# Side-chain changes in a minibinder against a DUF4304 protein

The target is a DUF4304 domain-containing protein from Paenibacillus.

Target sequence: MAVSEAEQARQQTIQIIAERYQPLFKYLKSKKCLRQKSGDFTFDISFTGSKYGELRVFVSVETSIAPPDANCIFISPIVNLTRKYKKIDSYHVITTSERERVIEEICRYIDEFVLPFFARFENIEVLSQEVSKQGFLPHRKNWDRFSLTTKRFLELYPPSPSF

Starting binder sequence: MKTKKEEEREMIQEGLEFLQEQLKGFVKMAKDNYGGVNDKMNRVDKMWYRWLTLNIKELKRQLS

Co-folded model of the target and the binder:
């Protein structure tokens, strides 16, 4: 069976993005996921599709500290990290022109919003303090990338040795 | 003049409305791609749906 035109277009788009972020992220082709592990955290940029040939992009953080059924402490469509509050979280990538525009947009979002977001987990004590000050979010104008599940995680597994 | 409690409640309400809008769009996508919200959804869509529903439930609890 031939791979559909839509699936081929998505695979081309993902491959180009994946190549730009090596070796920082490892491309897991079977999962359609760019993955970086750092300390107790796994940072994923995941790609999924639709039967209509659309591309959807998600950002997630998982941790080895929490049990497997609670280890996803953050997940969101990539557009939500941009503070632009876009209603549409999918991209058309069938034509070459569409793919080129989507690649540029997604890579810009990765560089400007996703990588800085992931880097905040490098100092979990500072992150825990920031989340505590902000309360339970999300907030639309200042979309807080620190979700209720992230806050719950930090409450259950505080990073500070408060002995 | 708004108190800290009133500001926090407004933030929670705004967040709840944002997540409900996200869930509405997700359910439409799931109907189109999987025939509904069901076990046919891939891992990432299942994770996002679980995250949305858990956070919506908690925000509703905080507002009650």
């Amino acid at each position: 069976m031939a791979v559909s035109e839509a699936e081929q277009a998505r695979q081309q788009t993902i491959q180009i993005i994946a190549e730009r972020y090596q070796p920082l992220f490892k491309y897991l082709k079977s999962k359609k996921c760019l993955r970086q592990k750092s300390g107790d955290f796994t940072f994923d940029i995941s790609f999924t599709g639709s039967k209509y040939g659309e591309l959807r992009v998600f950002v997630s953080v998982e941790t080895s500290i929490a049990p497997p059924d609670a280890n996803c402490i953050f997940i969101s469509p990539i557009v939500n990290l941009t503070r632009k509050y876009k209603k549409i979280d999918s991209y058309h990538v069938i034509t070459t022109s569409e793919r080129e525009r989507v690649i540029e947009e997604i890579c810009r979002y990765i560089d400007e919003f996703v990588l800085p977001f992931f880097a905040r987990f490098e100092n979990i004590e500072v992150l825990s303090q920031e989340v505590s000050k902000q309360g339970f979010l999300p907030h639309r104008k200042n979309w807080d990338r620190f979700s209720l599940t992230t806050k719950r995680f930090l409450e259950l597994y505080p990073p500070s040795p408060s002995f | 003049m708004k108190t800290k409690k009133e500001e926090e409640r407004e933030m929670i309400q705004e967040g709840l409305e944002f997540l409900q809008e996200q869930l509405k769009g997700f359910v439409k996508m799931a109907k189109d791609n999987y025939g509904g919200v069901n076990d046919k959804m891939n891992r990432v869509d299942k994770m996002w749906y679980r995250w949305l529903t858990l956070n919506i439930k908690e925000l509703k609890r905080q507002l009650s």

Every structure described here, and every gain, loss or neutral effect, is computed rather than measured.

## 1. W48L+N55F

W48L+N55F is predicted to be damaging. The binder's Trp48 spans target Phe58, Ile75, Ser76 and Pro77, whereas leucine reaches only Ile75. Phenylalanine at 55 meets target Phe146 and Thr149 but gives up asparagine's hydrogen bond to the Leu148 backbone, and the binder shifts. Either change could be responsible. The starting design remains the parent sequence.

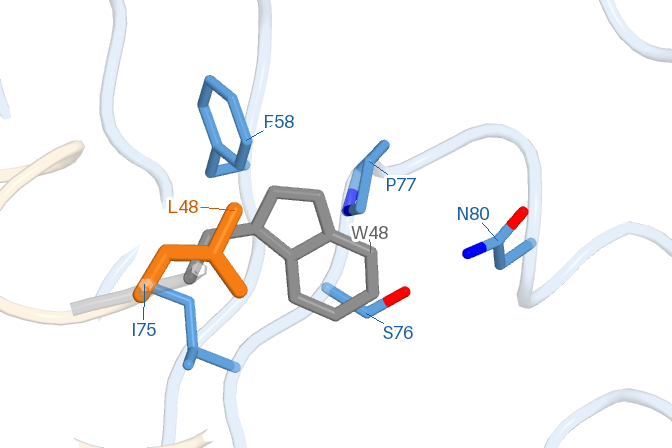
W48L, with the old side chain gray, the new one orange, and target residues including Phe58, Ile75 and Pro77 blue. These views use one predicted model apiece and draw its polar contacts as dashes; the text counts only contacts that most of the models share.

## 2. F26R+R43Y

F26R+R43Y is predicted to be tolerated, with no gain, and is not kept. The binder's new Arg26 forms a salt bridge with target Asp89 but lies near the positive Arg56. Tyrosine at 43 sheds both a salt bridge to target Glu62 and a repulsion from Arg35. Attraction and repulsion may roughly cancel at each site.

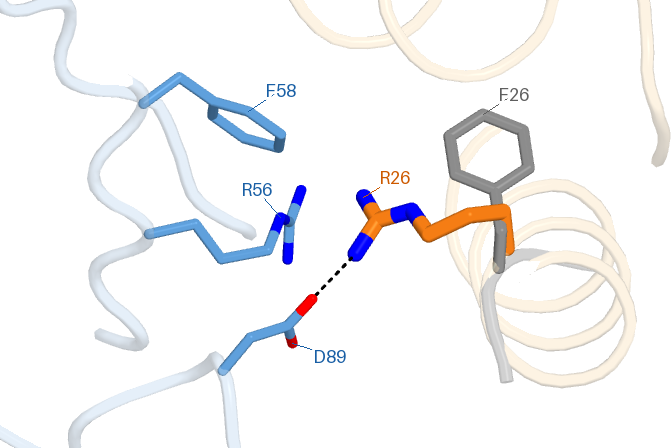
F26R beside target Arg56, Phe58 and Asp89.

## 3. K24S+W48Y

K24S+W48Y is superior by the score and becomes the parent sequence. Binder position 24 has no steady contact before or after, and tyrosine at 48 covers the same target residues as tryptophan. Position 48 is the likelier contributor because it lies in the interface, but the contacts do not explain the gain.

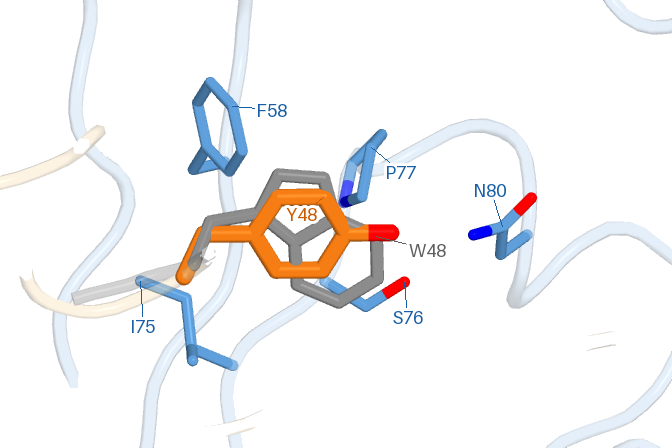
W48Y with target Phe58, Ile75, Ser76 and Pro77.

## 4. Y48F+Q62D

The variant Y48F+Q62D is inferior by the score and is discarded. Without its hydroxyl, the binder's ring at 48 keeps target Phe58, Ile75 and Pro77 but loses Ser76. Aspartate at 62 adds a salt bridge to target Lys151. The hydroxyl may therefore be useful, although a cost from the aspartate cannot be excluded.

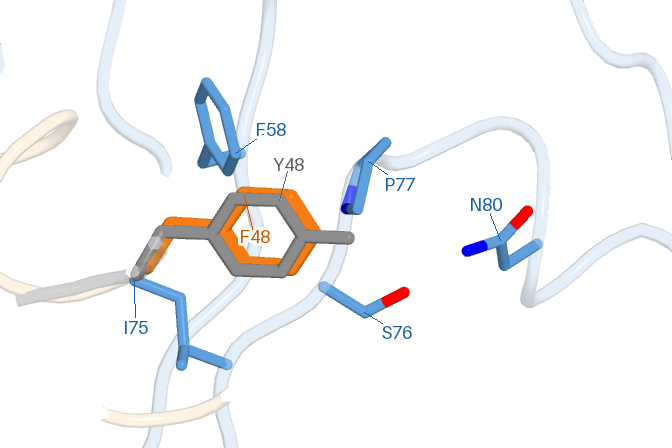
Y48F near target Phe58, Ser76 and Asn80.

## 5. M11L+G15Y

M11L+G15Y is neutral by the score, so the parent sequence stands. In the binder's first helix, leucine loses methionine's contact with target Asn142, while tyrosine reaches target Leu137, Trp143 and Ser147 from a position that had no steady partner. The binder moves, and the added aromatic surface brings no net benefit.

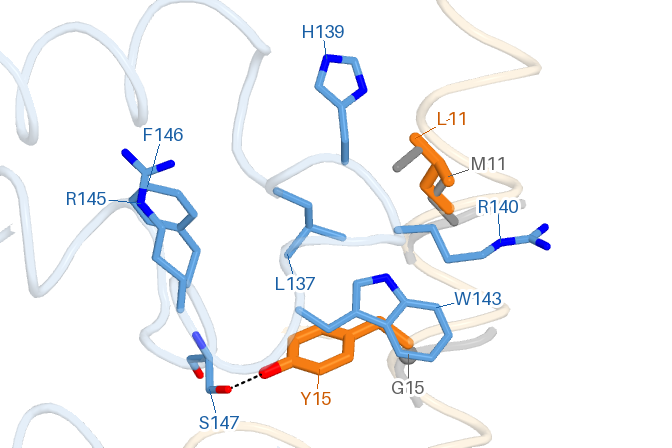
M11L+G15Y among target Leu137, Arg140, Trp143 and Ser147.

## 6. Y48V+Q62I

Y48V+Q62I is predicted to be severely damaging and is dropped. Valine at 48 retains target Phe58 and Ile75 but loses Ser76 and Pro77. New contacts, including one between binder Ile62 and target Phe146, do not compensate. A short, branched side chain probably covers too little of this patch, and valine also suits helices poorly.

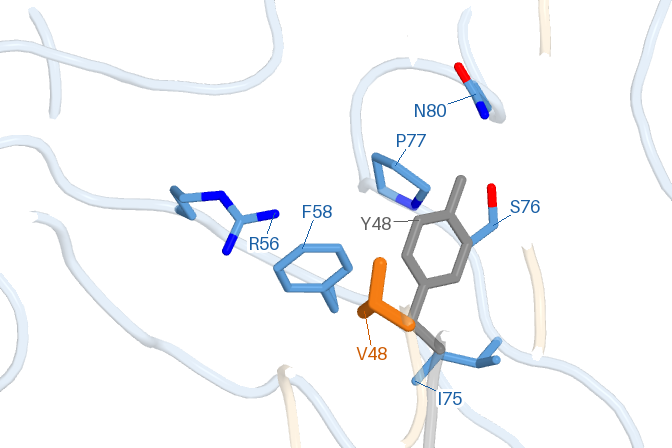
Y48V with target Phe58, Ile75, Ser76 and Pro77.

## 7. E14D+D32W

E14D+D32W is predicted to be tolerated but is not carried forward. Shortening the binder's Glu14 reduces its salt bridge with target Lys141 to a glancing contact. Tryptophan at 32 rests against target Tyr52, while binder positions 32 and 33 lose their hydrogen bonds to target Lys51. These polar links appear dispensable or replaceable.

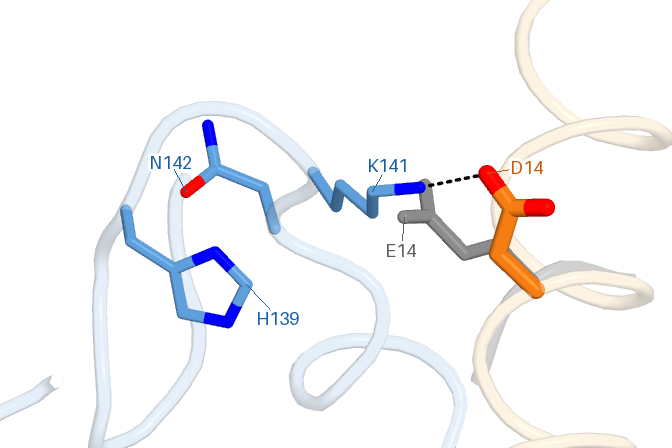
E14D beside target His139, Lys141 and Asn142.

## 8. F18I+E58F

By the score, F18I+E58F is inferior to the parent sequence, which is retained. Isoleucine at 18 meets target Tyr85 and Trp143, and phenylalanine at 58 adds target Ser147 and Lys151 to the existing Leu148 contact. The binder's Gln22 loses its hydrogen bond to target Asn80. One possible cost is the removal of a negative charge near Lys151.

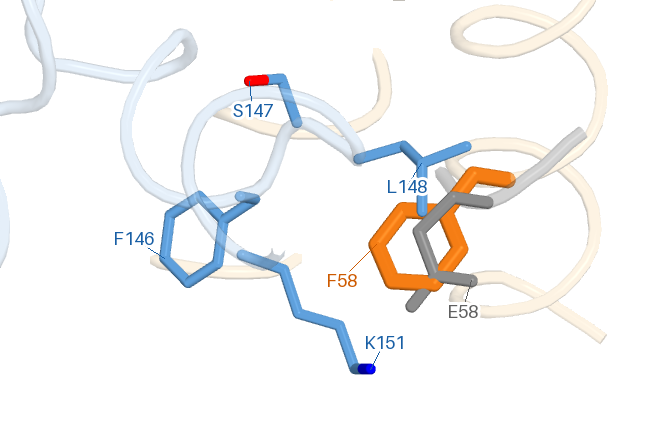
E58F with target Ser147, Leu148 and Lys151.

## 9. L19F+Y48K

L19F+Y48K is far inferior by the score and is set aside. Phenylalanine at 19 gains contact with target Trp143, but lysine at 48 loses target Ser76 and Pro77. The binder shifts, and its Gln22, Met29 and Asn33 lose contacts too. A flexible, charged chain is probably a poor substitute for a ring on this largely nonpolar patch.

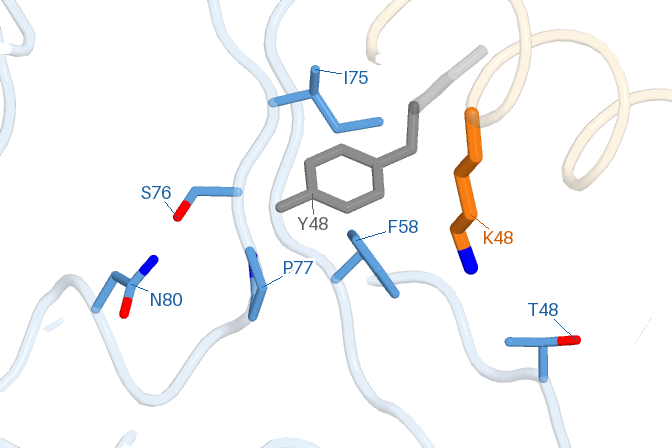
Y48K near target Phe58, Ile75 and Pro77.

## 10. Y48Q+N55V

Y48Q+N55V is predicted to be strongly damaging, leaving the parent sequence unchanged. Glutamine at 48 holds only target Phe58 and Ile75. Valine cannot replace the hydrogen bonds from binder Asn55 to target Leu148 and Thr149, and makes no steady contact. Both anchors of the second helix seem weakened, and the binder settles differently.

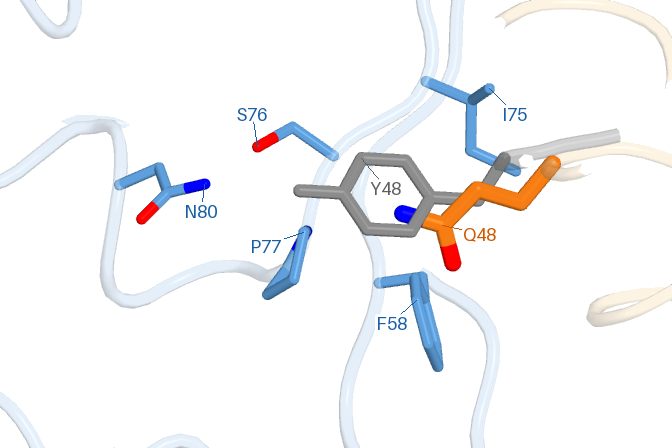
Y48Q beside target Phe58, Ile75 and Ser76.

## 11. F26H+N42D

F26H+N42D is predicted to be advantageous and is adopted as the parent sequence. Histidine at 26 grazes target Arg56 and Phe58, where phenylalanine had no steady contact. In the binder's loop, Asp42 keeps the hydrogen bond to target Thr48 and also nestles against that residue. Its charge may suit the nearby target Lys32, but neither change is tested alone.

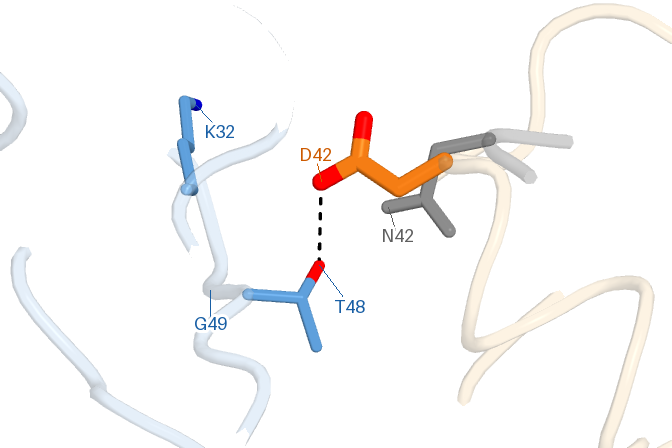
N42D with target Lys32, Thr48 and Gly49.

## 12. V44L+E58Q

The variant V44L+E58Q is predicted to be damaging and is not kept. Leucine at 44 touches target Ser46, Thr48 and Phe58, as valine does, but binder Arg43 and Arg50 lose their links to target Glu62 and Asp69. Glutamine at 58 stays against target Leu148 and Lys151 but forfeits the salt bridge. Extra bulk, lost charge or both could be the cause.

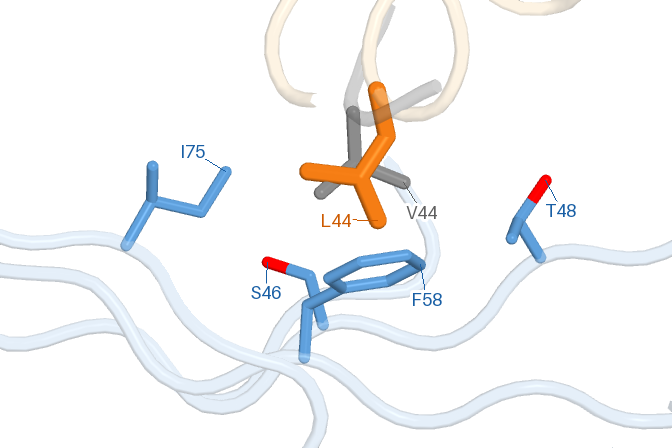
V44L among target Ser46, Thr48, Phe58 and Ile75.

## 13. L19F+R43Q

L19F+R43Q scores about level with the parent sequence and does not replace it. Binder position 19 trades target Trp143 for Ser147. Glutamine at 43 loses the salt bridge to target Glu62 but escapes repulsion from Lys31 and Arg35, and binder Asp42 gains a salt bridge to target Lys32. Tolerance of L19F here suggests that Y48K drives the loss in variant 9.

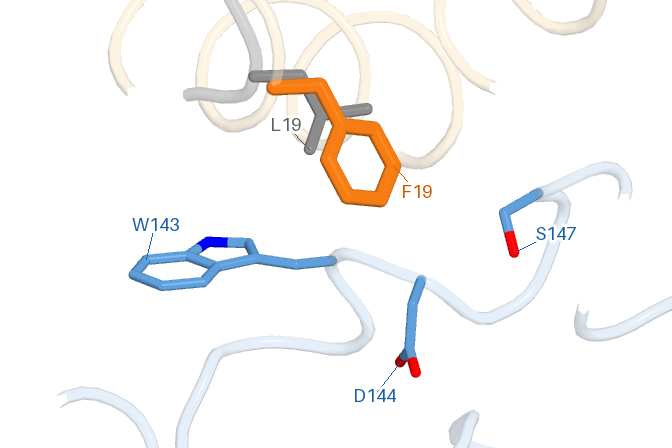
L19F beside target Trp143, Asp144 and Ser147.

## 14. F18E+R50K

F18E+R50K is predicted to be tolerated, and the parent sequence stays. Glutamate at 18 loses target Arg140 but lies against Trp143 and hydrogen-bonds to it. Lysine at 50 preserves arginine's bond to the backbone of target Asp69. The bond from binder Gln22 to target Asn80 disappears without a net penalty.

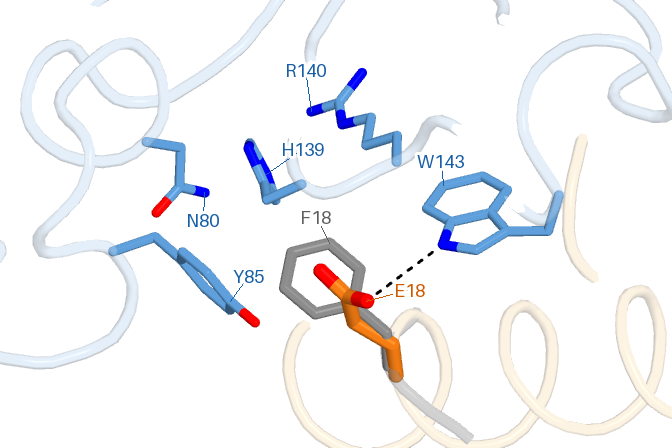
F18E with target Asn80, Arg140 and Trp143.

## 15. F18L+R43Q

F18L+R43Q is neutral by the score and is not adopted. Leucine at 18 keeps target Trp143 and exchanges Arg140 for Tyr85, while glutamine at 43 again has no steady partner. Binder Gln22 once more loses target Asn80. Since that loss and replacement of binder Phe18 are repeatedly tolerated, E58F becomes the likelier liability in variant 8.

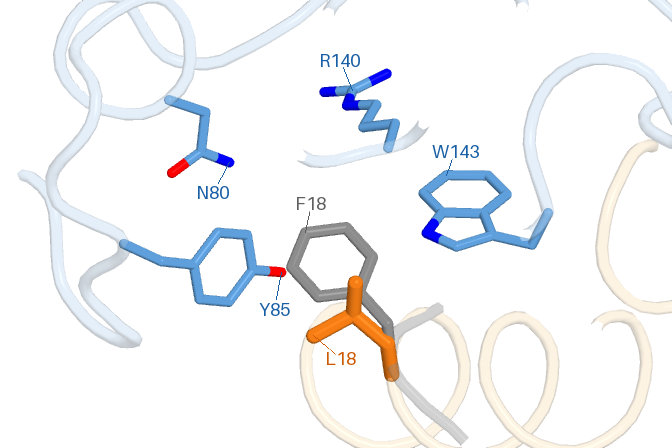
F18L near target Tyr85, Arg140 and Trp143.

## 16. D42N+Y48W

D42N+Y48W, which restores two starting residues, is inferior by the score and is discarded. Asparagine at 42 keeps the hydrogen bond to target Thr48 but loses the close packing. Tryptophan adds contact with target Ser76, while binder Asn55 loses its bond to the backbone of target Thr149. The result supports Asp42, Tyr48 or both in the binder, and suggests that touching target Ser76 is not enough in itself.

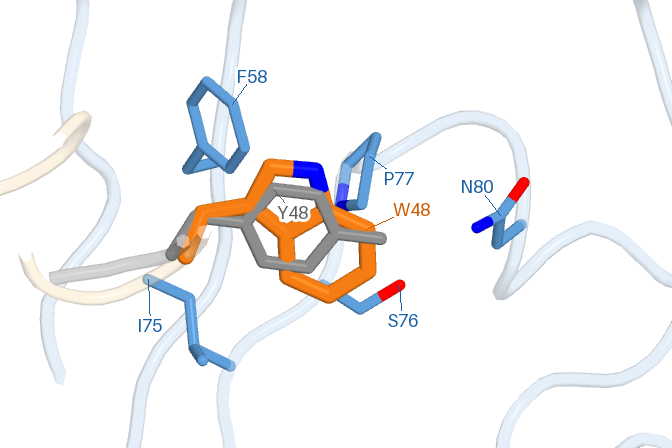
Y48W with target Phe58, Ile75, Ser76 and Pro77.

## 17. E14F+Q22R

E14F+Q22R is predicted to be tolerated and is not retained. Where glutamate at 14 only brushes target Lys141, phenylalanine lies against His139, Lys141 and Trp143. Arginine at 22 exchanges the hydrogen bond to target Asn80 for one to the Lys86 backbone. As in variant 5, an added ring on the first helix yields no net gain.

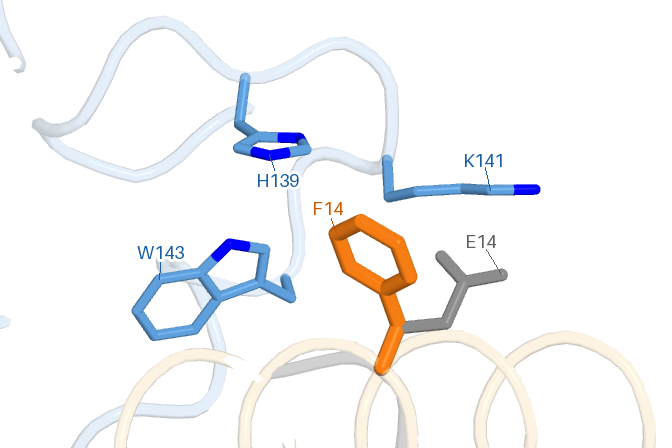
E14F beside target His139, Lys141 and Trp143.

## What the target asks of a binder

The best design is variant 11, which carries K24S+F26H+N42D+W48Y. It is far superior to the start by the score, and its interface is predicted with confidence.

Final binder sequence: MKTKKEEEREMIQEGLEFLQEQLSGHVKMAKDNYGGVNDKMDRVDKMYYRWLTLNIKELKRQLS

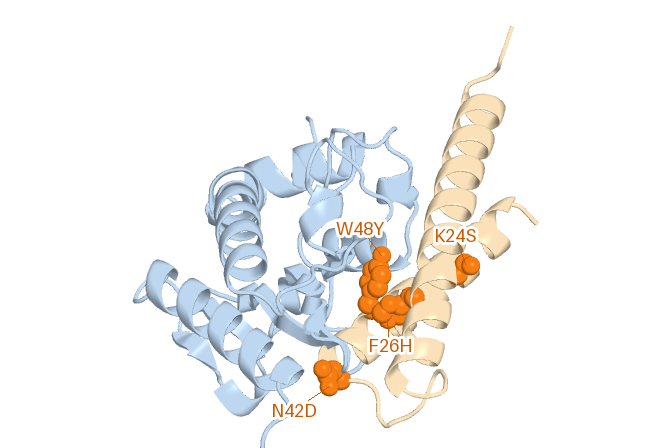
The final complex, with the target pale blue, the binder pale orange and side chains that differ from the start as orange spheres.

The predictions favor an interface carried by the binder's loop and second helix, though the paired changes make each assignment an inference. Position 48 does best with tyrosine against target Phe58, Ile75 and Pro77. Variants with other rings or leucine there fare worse, and those with valine, lysine or glutamine fare far worse.

Around this center, the favored binder has Asp42 at target Thr48, a compact Val44 at target Phe58, Asn55 hydrogen-bonded to target Leu148 and Thr149, and Glu58 paired with target Lys151. Binder Asp45, Met47 and Trp51 also make contacts but are never varied. Binder positions 14, 18, 19, 22 and 43 are more permissive. The predictions argue against removing the ring at 48, enlarging 44, making 55 nonpolar or neutralizing 58.